# Fitting a minibinder to the surface of UreE

The surface we are looking at belongs to UreE, a urease accessory protein from Gammaproteobacteria. It takes in the start of the chain, several strands, a short helical stretch and the neighbouring loops, and it is rich in arginine and lysine. An 80-residue minibinder covers it.

Here is the target: MIIYTNKISVEESTGLSVYEEVALTFDDRKRGRLKFTTLSGVEAGFQIERGQVLRHGSFLISENGQALKVCAKQEQVSSAYIDNAVLFARACYHLGNRHVPLQIGEGFLRFQEDYVLDDMLHGLGVHVKHELAVFEPENGAYSKGGHSHSHEHGHSHEHSHE

And here is the starting binder: QERLSEDELFTGEELEEFRKQRPGIYEYYRQRFAENPGLSPDERRMAELLALEDRGEFDEDDEIDFFLAYRRVEAEEERQ

The two are predicted to dock like this:
Amino acid sequence: MIIYTNKISVEESTGLSVYEEVALTFDDRKRGRLKFTTLSGVEAGFQIERGQVLRHGSFLISENGQALKVCAKQEQVSSAYIDNAVLFARACYHLGNRHVPLQIGEGFLRFQEDYVLDDMLHGLGVHVKHELAVFEPENGAYSKGGHSHSHEHGHSHEHSHE
Amino acid sequence: QERLSEDELFTGEELEEFRKQRPGIYEYYRQRFAENPGLSPDERRMAELLALEDRGEFDEDDEIDFFLAYRRVEAEEERQ
């Protein structure tokens, strides 16, 4: 099967002769390793540097120069549509204290379905709708690059049993 | 560095199935390693990761490393 190893820019993907697409949930798009079936029905995989989240429209390349387009899949989410600015801010504050992946959009908040979080928001006077939608939560403040935490990354993947 | 292989890949479904069984698997291997000191490299890695889990220093990357080592140990035992 084809294994994709590097994230590339859209410009770098231009002119490649082979092209596949995959639709993945957020949980799958945040992993550094994954086995999946492409939209054309082909079994494939990727292994990329950890600490990255593949956003909708990201491209990966294989060692043979084949390109994969990664799309965000619609998935089950909880959405809160909030017009009041203070209530919106209050909801963000309380959700942020729970350390959950949170999508913050104009007039809405989105998170993976969780009845505890739903109940907490209901207690604030926020209505929560369950729906299928693309989920692209905020990056963490420390999610960029492989700085001081890259050592844990390397140790875990390079351990001697192989 | 070792090259990527299919054996180091997994689906989201495979990881979630492991997570359903994880408490039992961790308990089994904690006991097994305490009773059997001659550990293979994969088993030694699993033991190190369980020690991190006991200290509350266990993240998702550690879980994935354990899961992959566990699959290799299980595959080796089936061949024997």

The binder's opening loop lies along the target's Met1, Ile3, Arg33 and Lys35. Its first helix passes the target's Arg31, and its third faces Lys30, Arg31, Arg33 and Arg50.

All the structures and binding changes here are computed rather than measured, reflecting how a prediction judges each variant's interface. We compare every variant with the best design so far, which we call the parent sequence.

## 1. E14F

We begin with E14F in the binder's first helix, and the variant is a far poorer predicted binder. In the parent sequence, Glu14 forms a salt bridge with the target's Lys35. With phenylalanine there, the binder cannot be placed reliably on the target at all. Trading a charge partner for a bulky, greasy ring may be responsible, though we have no trustworthy structure to check. Glu14 stays.

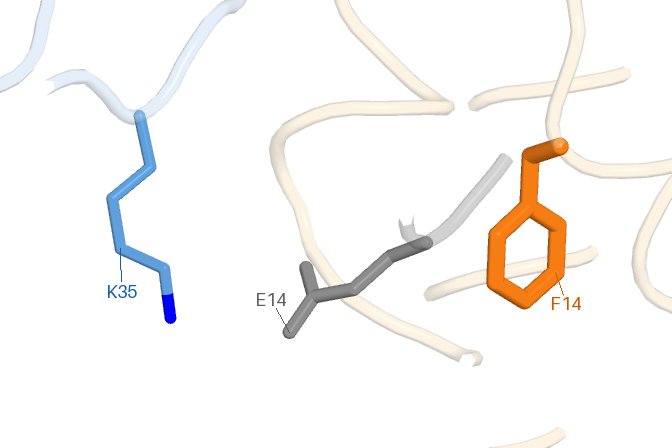
E14F laid onto the earlier design's pose beside the target's Lys35, with the old side chain gray, the new one orange and target residues blue. Only one of the repeated predictions is pictured each time, with dashes for its possible hydrogen bonds; the text follows the consensus of the predictions, so the two can differ.

## 2. G12S

With G12S, in the same helix, the modelled interface improves. The binder's Gly12 only grazes the target's Asp28, Arg31 and Leu34, whereas serine hydrogen bonds to Asp28 and Arg31. A hydroxyl can both donate and accept hydrogen bonds, so it plausibly suits this mixed-charge spot while taking up little room. The binder's Leu15 stops packing against Arg31, but the balance is favorable, and Ser12 joins the parent sequence.

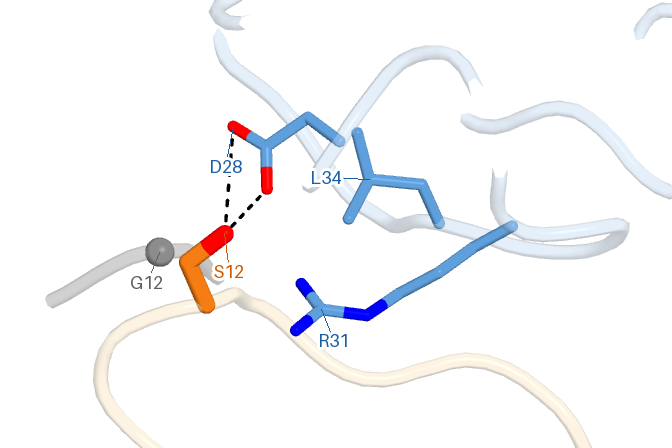
G12S with the target's Asp28, Arg31 and Leu34.

## 3. T11W

Next door, at the end of the opening loop, T11W makes the modelled interface deteriorate sharply. The binder's Thr11 rests against the target's Lys35, and the tryptophan variant finds no dependable binding position. Perhaps the large indole disturbs the loop just where the preceding residue makes a backbone hydrogen bond to that lysine. We keep threonine.

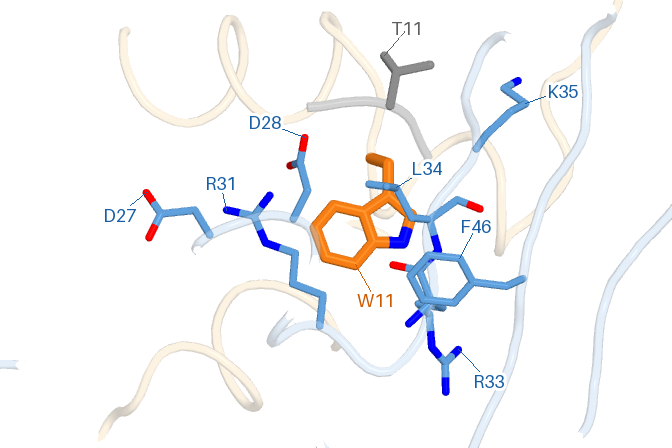
T11W laid onto the earlier design's pose, among target residues including Arg31, Arg33, Leu34 and Lys35.

## 4. S5V/E60Q

The pair S5V/E60Q gives a poorer predicted binder. In the opening loop, Ser5 merely brushes the target's Ile3 and Gln47, and valine now packs against Ile3. In the third helix, Glu60 forms salt bridges with the target's Lys30 and Arg31, while glutamine keeps only a faint contact with Lys30. Giving up those bridges with little in return could explain the decline, but we cannot separate the two swaps. Neither is kept.

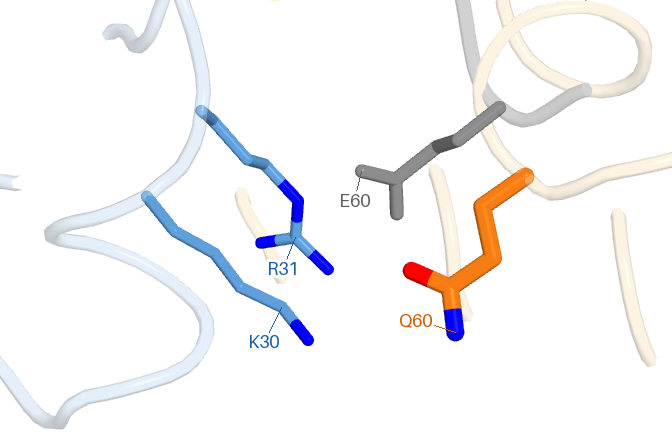
E60Q with the target's Lys30 and Arg31.

## 5. L4S/D65Q

Now take L4S/D65Q, for which the modelled interface deteriorates. The binder's Leu4, in the opening loop, lies against the target's Ile3 and Thr5, and its Asp65, in the third helix, pairs with the target's Arg50. Neither replacement holds a lasting contact. Serine lacks leucine's hydrophobic reach and glutamine lacks aspartate's charge, so either loss, or both, could be the cause. The parent sequence stands.

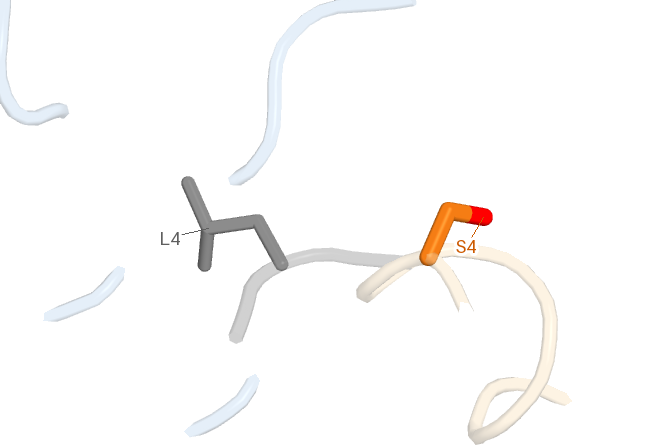
L4S with the old binder laid onto the new pose, where no target residue is near enough to be drawn.

## 6. S12M

Returning to position 12, S12M yields a much poorer predicted binder. The serine's hydrogen bonds to the target's Asp28 and Arg31 are beyond what methionine can offer, and no reliable complex emerges. Glycine also lacks those bonds yet allows the binder to dock, so I would suspect that size is part of the problem. Ser12 remains.

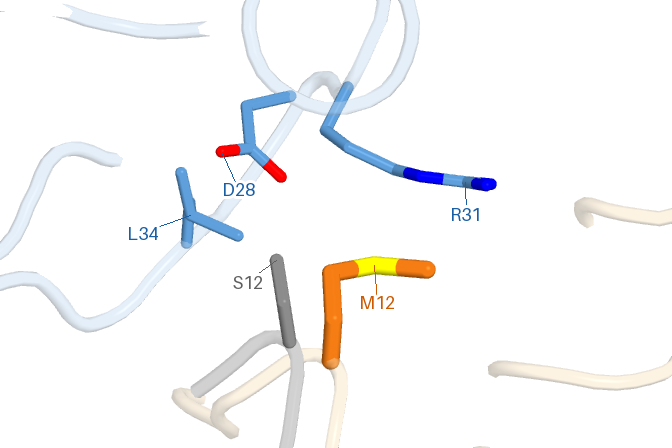
S12M with the target's Asp28, Arg31 and Leu34.

## 7. T11Q

With T11Q, the modelled interface deteriorates severely. Where the binder's threonine packs against the target's Lys35, glutamine makes only glancing contact with Lys35 and Met1, and the binder adopts a different pose. Both an aromatic and a flexible polar replacement have now fared badly here, which suggests that threonine's compact, branched shape matters. It stays in place.

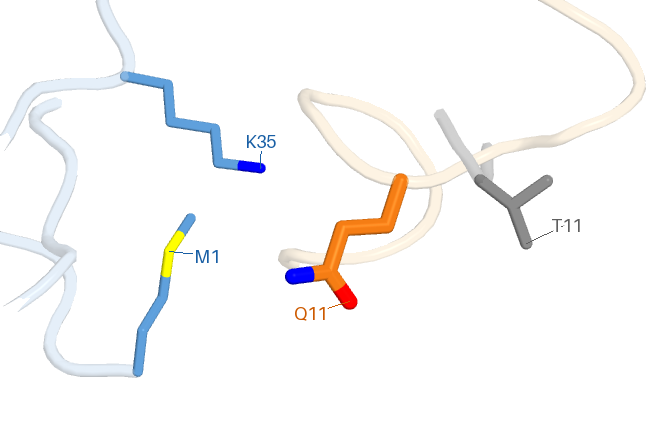
T11Q with the old binder laid onto the new pose, near the target's Met1 and Lys35.

## 8. E60I

E60I, in the third helix, produces a better predicted binder. The glutamate's salt bridges with the target's Lys30 and Arg31 give way to isoleucine packing against both residues and against Asp27. Remember that lysine and arginine have long hydrocarbon stems, on which a nonpolar side chain can rest. That may be what isoleucine exploits and the earlier glutamine does not.

The pose also shifts. The binder's Arg3 gains a salt bridge with the target's Glu63, and its Leu4 gains packing on Arg33 and a backbone hydrogen bond to Gln47. Meanwhile, the binder's Glu8 loses its bridge to Arg33, and its Phe10 comes away from Arg31 and Arg33. The benefit may therefore be spread across the interface. We carry Ile60 forward.

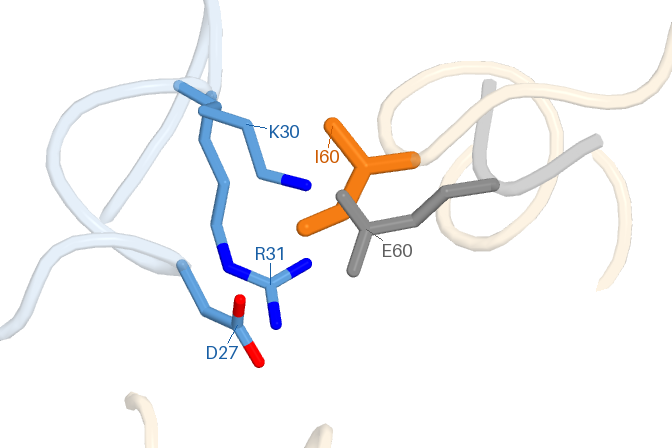
E60I with the target's Asp27, Lys30 and Arg31.

## 9. I64Q

One helical turn along, we try I64Q, and the modelled interface improves. The binder's Ile64 packs against the target's Arg33. Glutamine preserves that packing and adds a hydrogen bond to the arginine's backbone. This extra bond is a plausible source of the gain, even though the binder's own Glu63 loses a salt bridge with the target's Arg31. Gln64 enters the parent sequence.

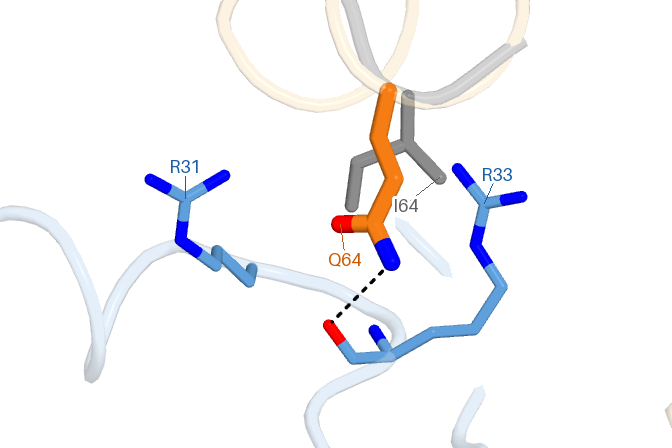
I64Q with the target's Arg31 and Arg33.

## 10. A69H

Further along that helix, A69H leaves predicted binding essentially unchanged. Neither alanine nor histidine stays in contact with the target. Elsewhere, the binder's Gln64 picks up a hydrogen bond to the target's Arg31, and its Arg45 is no longer close to the like-charged Arg50 of the target. Both changes sound helpful, yet they bring no clear gain, and we retain alanine.

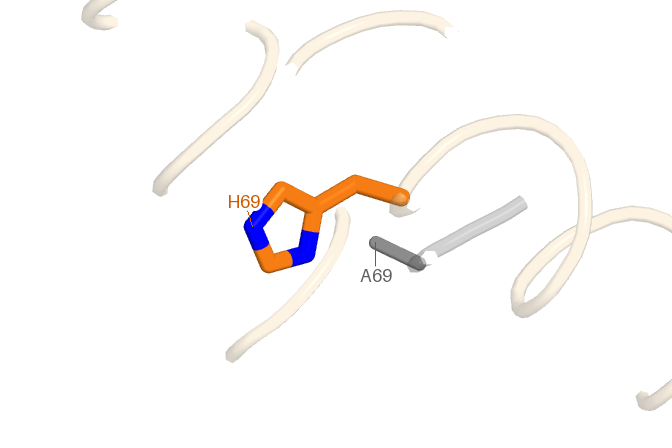
A69H, with no target residue close enough to be drawn.

## 11. I60L

The I60L variant is about as good a predicted binder as the parent sequence. Leucine still packs against the target's Asp27 and Arg31, but gives up isoleucine's contact with Lys30. Two salt bridges also go, from the binder's Arg19 to the target's Asp27 and from its Asp61 to Arg33. It seems that a nonpolar side chain of this size matters more than its exact branching. Ile60 stays.

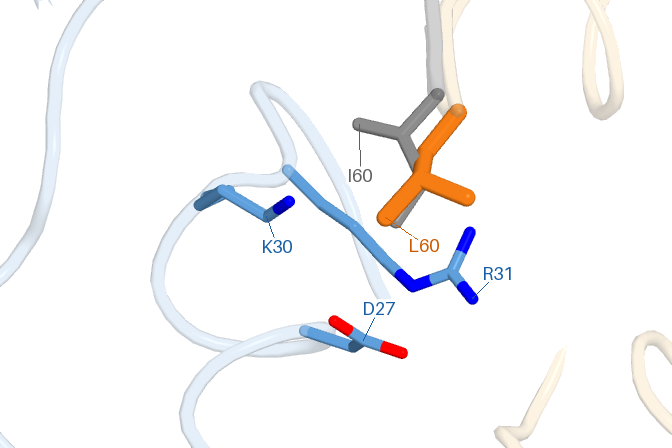
I60L with the target's Asp27, Lys30 and Arg31.

## 12. F10K/S12F

Under F10K/S12F, the modelled interface deteriorates drastically. In the parent sequence, Phe10 makes a backbone-to-backbone hydrogen bond with the target's Lys35, and Ser12 hydrogen bonds to its Asp28. The variant has no credible docked arrangement. Phenylalanine at 12 may crowd the site, as we suspect for methionine, while lysine at 10 brings positive charge to an already basic surface. We cannot apportion the damage, and both swaps are dropped.

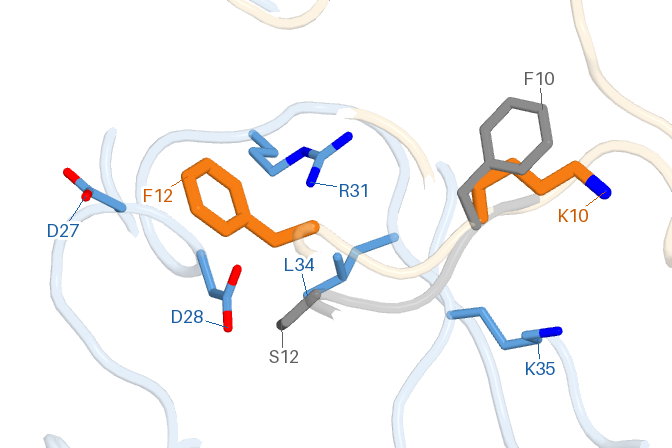
F10K/S12F with the target's Asp27, Asp28, Arg31, Leu34 and Lys35.

## 13. D61Q

Back in the third helix, D61Q makes for a poorer predicted binder. The binder's Asp61 is well connected: it packs against the target's Arg31 and Arg50, hydrogen bonds to the backbone of Gly32, and engages Arg33 through both a backbone hydrogen bond and a salt bridge. Glutamine keeps only the Gly32 bond and the Arg50 packing. A new hydrogen bond from the binder's Gln64 to Arg31 does not make up the difference. A short, negative side chain probably fits best among these arginines, so we keep Asp61.

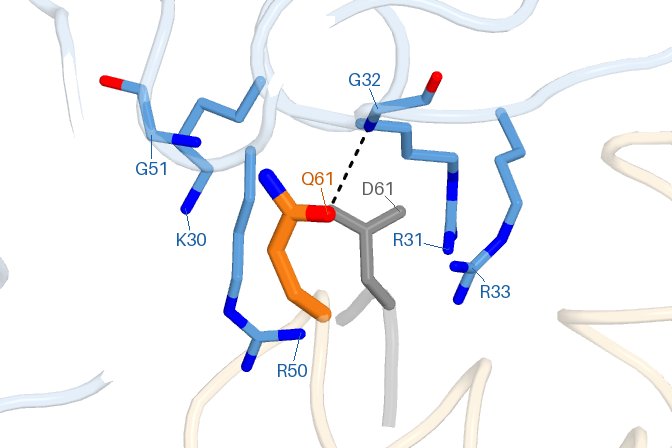
D61Q among target residues including Arg31, Gly32, Arg33 and Arg50.

## 14. R19F

For R19F, in the first helix, the modelled interface holds about level. The binder's Arg19 forms a salt bridge with the target's Asp27 but also sits near the positive Arg31. Phenylalanine makes no persistent contact, so an attraction and a repulsion vanish together and may cancel. Elsewhere, the binder's Leu9 gains packing on the target's Met1 and its Glu14 a bridge to Lys35, while its Leu15 loses contact with Arg31. The parent sequence keeps Arg19.

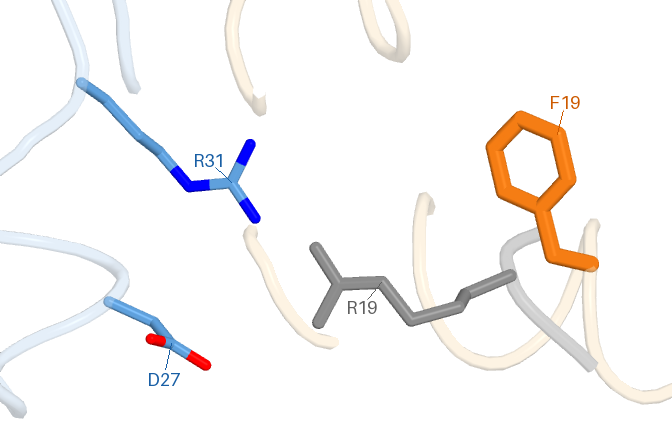
R19F with the target's Asp27 and Arg31.

## 15. F10Y/Q64Y

Two tyrosines arrive with F10Y/Q64Y, and the result is a better predicted binder. In the opening loop, Tyr10 preserves phenylalanine's backbone hydrogen bond with the target's Lys35. In the third helix, Tyr64 still packs against the target's Arg33 but lacks glutamine's bond to its backbone, so that bond is evidently dispensable here. The binder's Leu9 also trades packing on Arg33 for Met1.

An aromatic ring can lie favorably against arginine, but these contacts do not clearly explain the gain, and neither swap can take sole credit. Both go into the parent sequence.

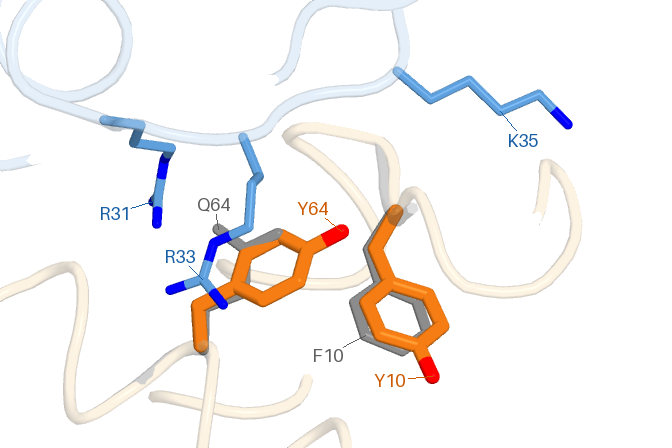
F10Y/Q64Y with the target's Arg31, Arg33 and Lys35.

## What this surface asks of a binder

That last variant is our best design overall: QERLSEDELYTSEELEEFRKQRPGIYEYYRQRFAENPGLSPDERRMAELLALEDRGEFDIDDEYDFFLAYRRVEAEEERQ

Relative to the start, it carries F10Y/G12S/E60I/I64Y. It is a far better predicted binder, and its interface is modelled with confidence.

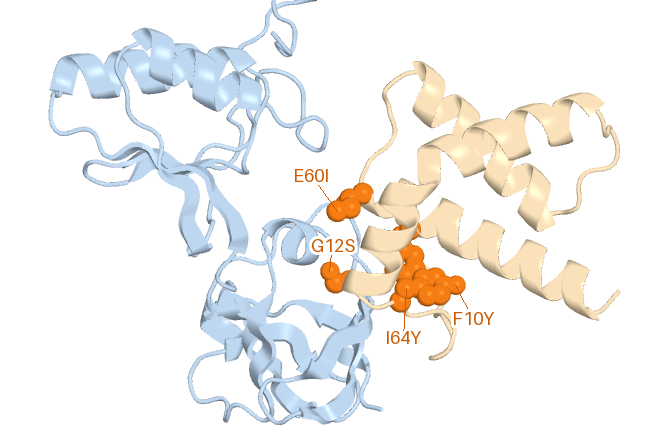
The whole final complex, with the target pale blue, the binder pale orange and the side chains that differ from the start as orange spheres.

Along the binder's opening loop and first helix, the predictions favor a close fit. Leu4 and Leu9 supply nonpolar packing, while an aromatic residue at 10 and threonine at 11 sit at the target's Lys35. Position 12 does best with a small serine that bonds to the target's Asp28. Avoid larger side chains at 11 and 12, and phenylalanine at 14. Positions 19 and 69 are indifferent to the swaps tried.

On the third helix, the predictions favor a mix of packing and charge. Position 60 wants isoleucine or leucine against the target's Asp27 and Arg31, and position 64 does well with glutamine, or with tyrosine alongside Tyr10, against Arg33. Keep aspartate at 61 and probably at 65, where both pair with the target's Arg33 and Arg50, supported at Arg50 by the binder's Asp59 and Asp62. So, in these models, a basic surface does not call for an acid at every position: it favors carboxylates that meet its charged tips, with nonpolar side chains packed beside them.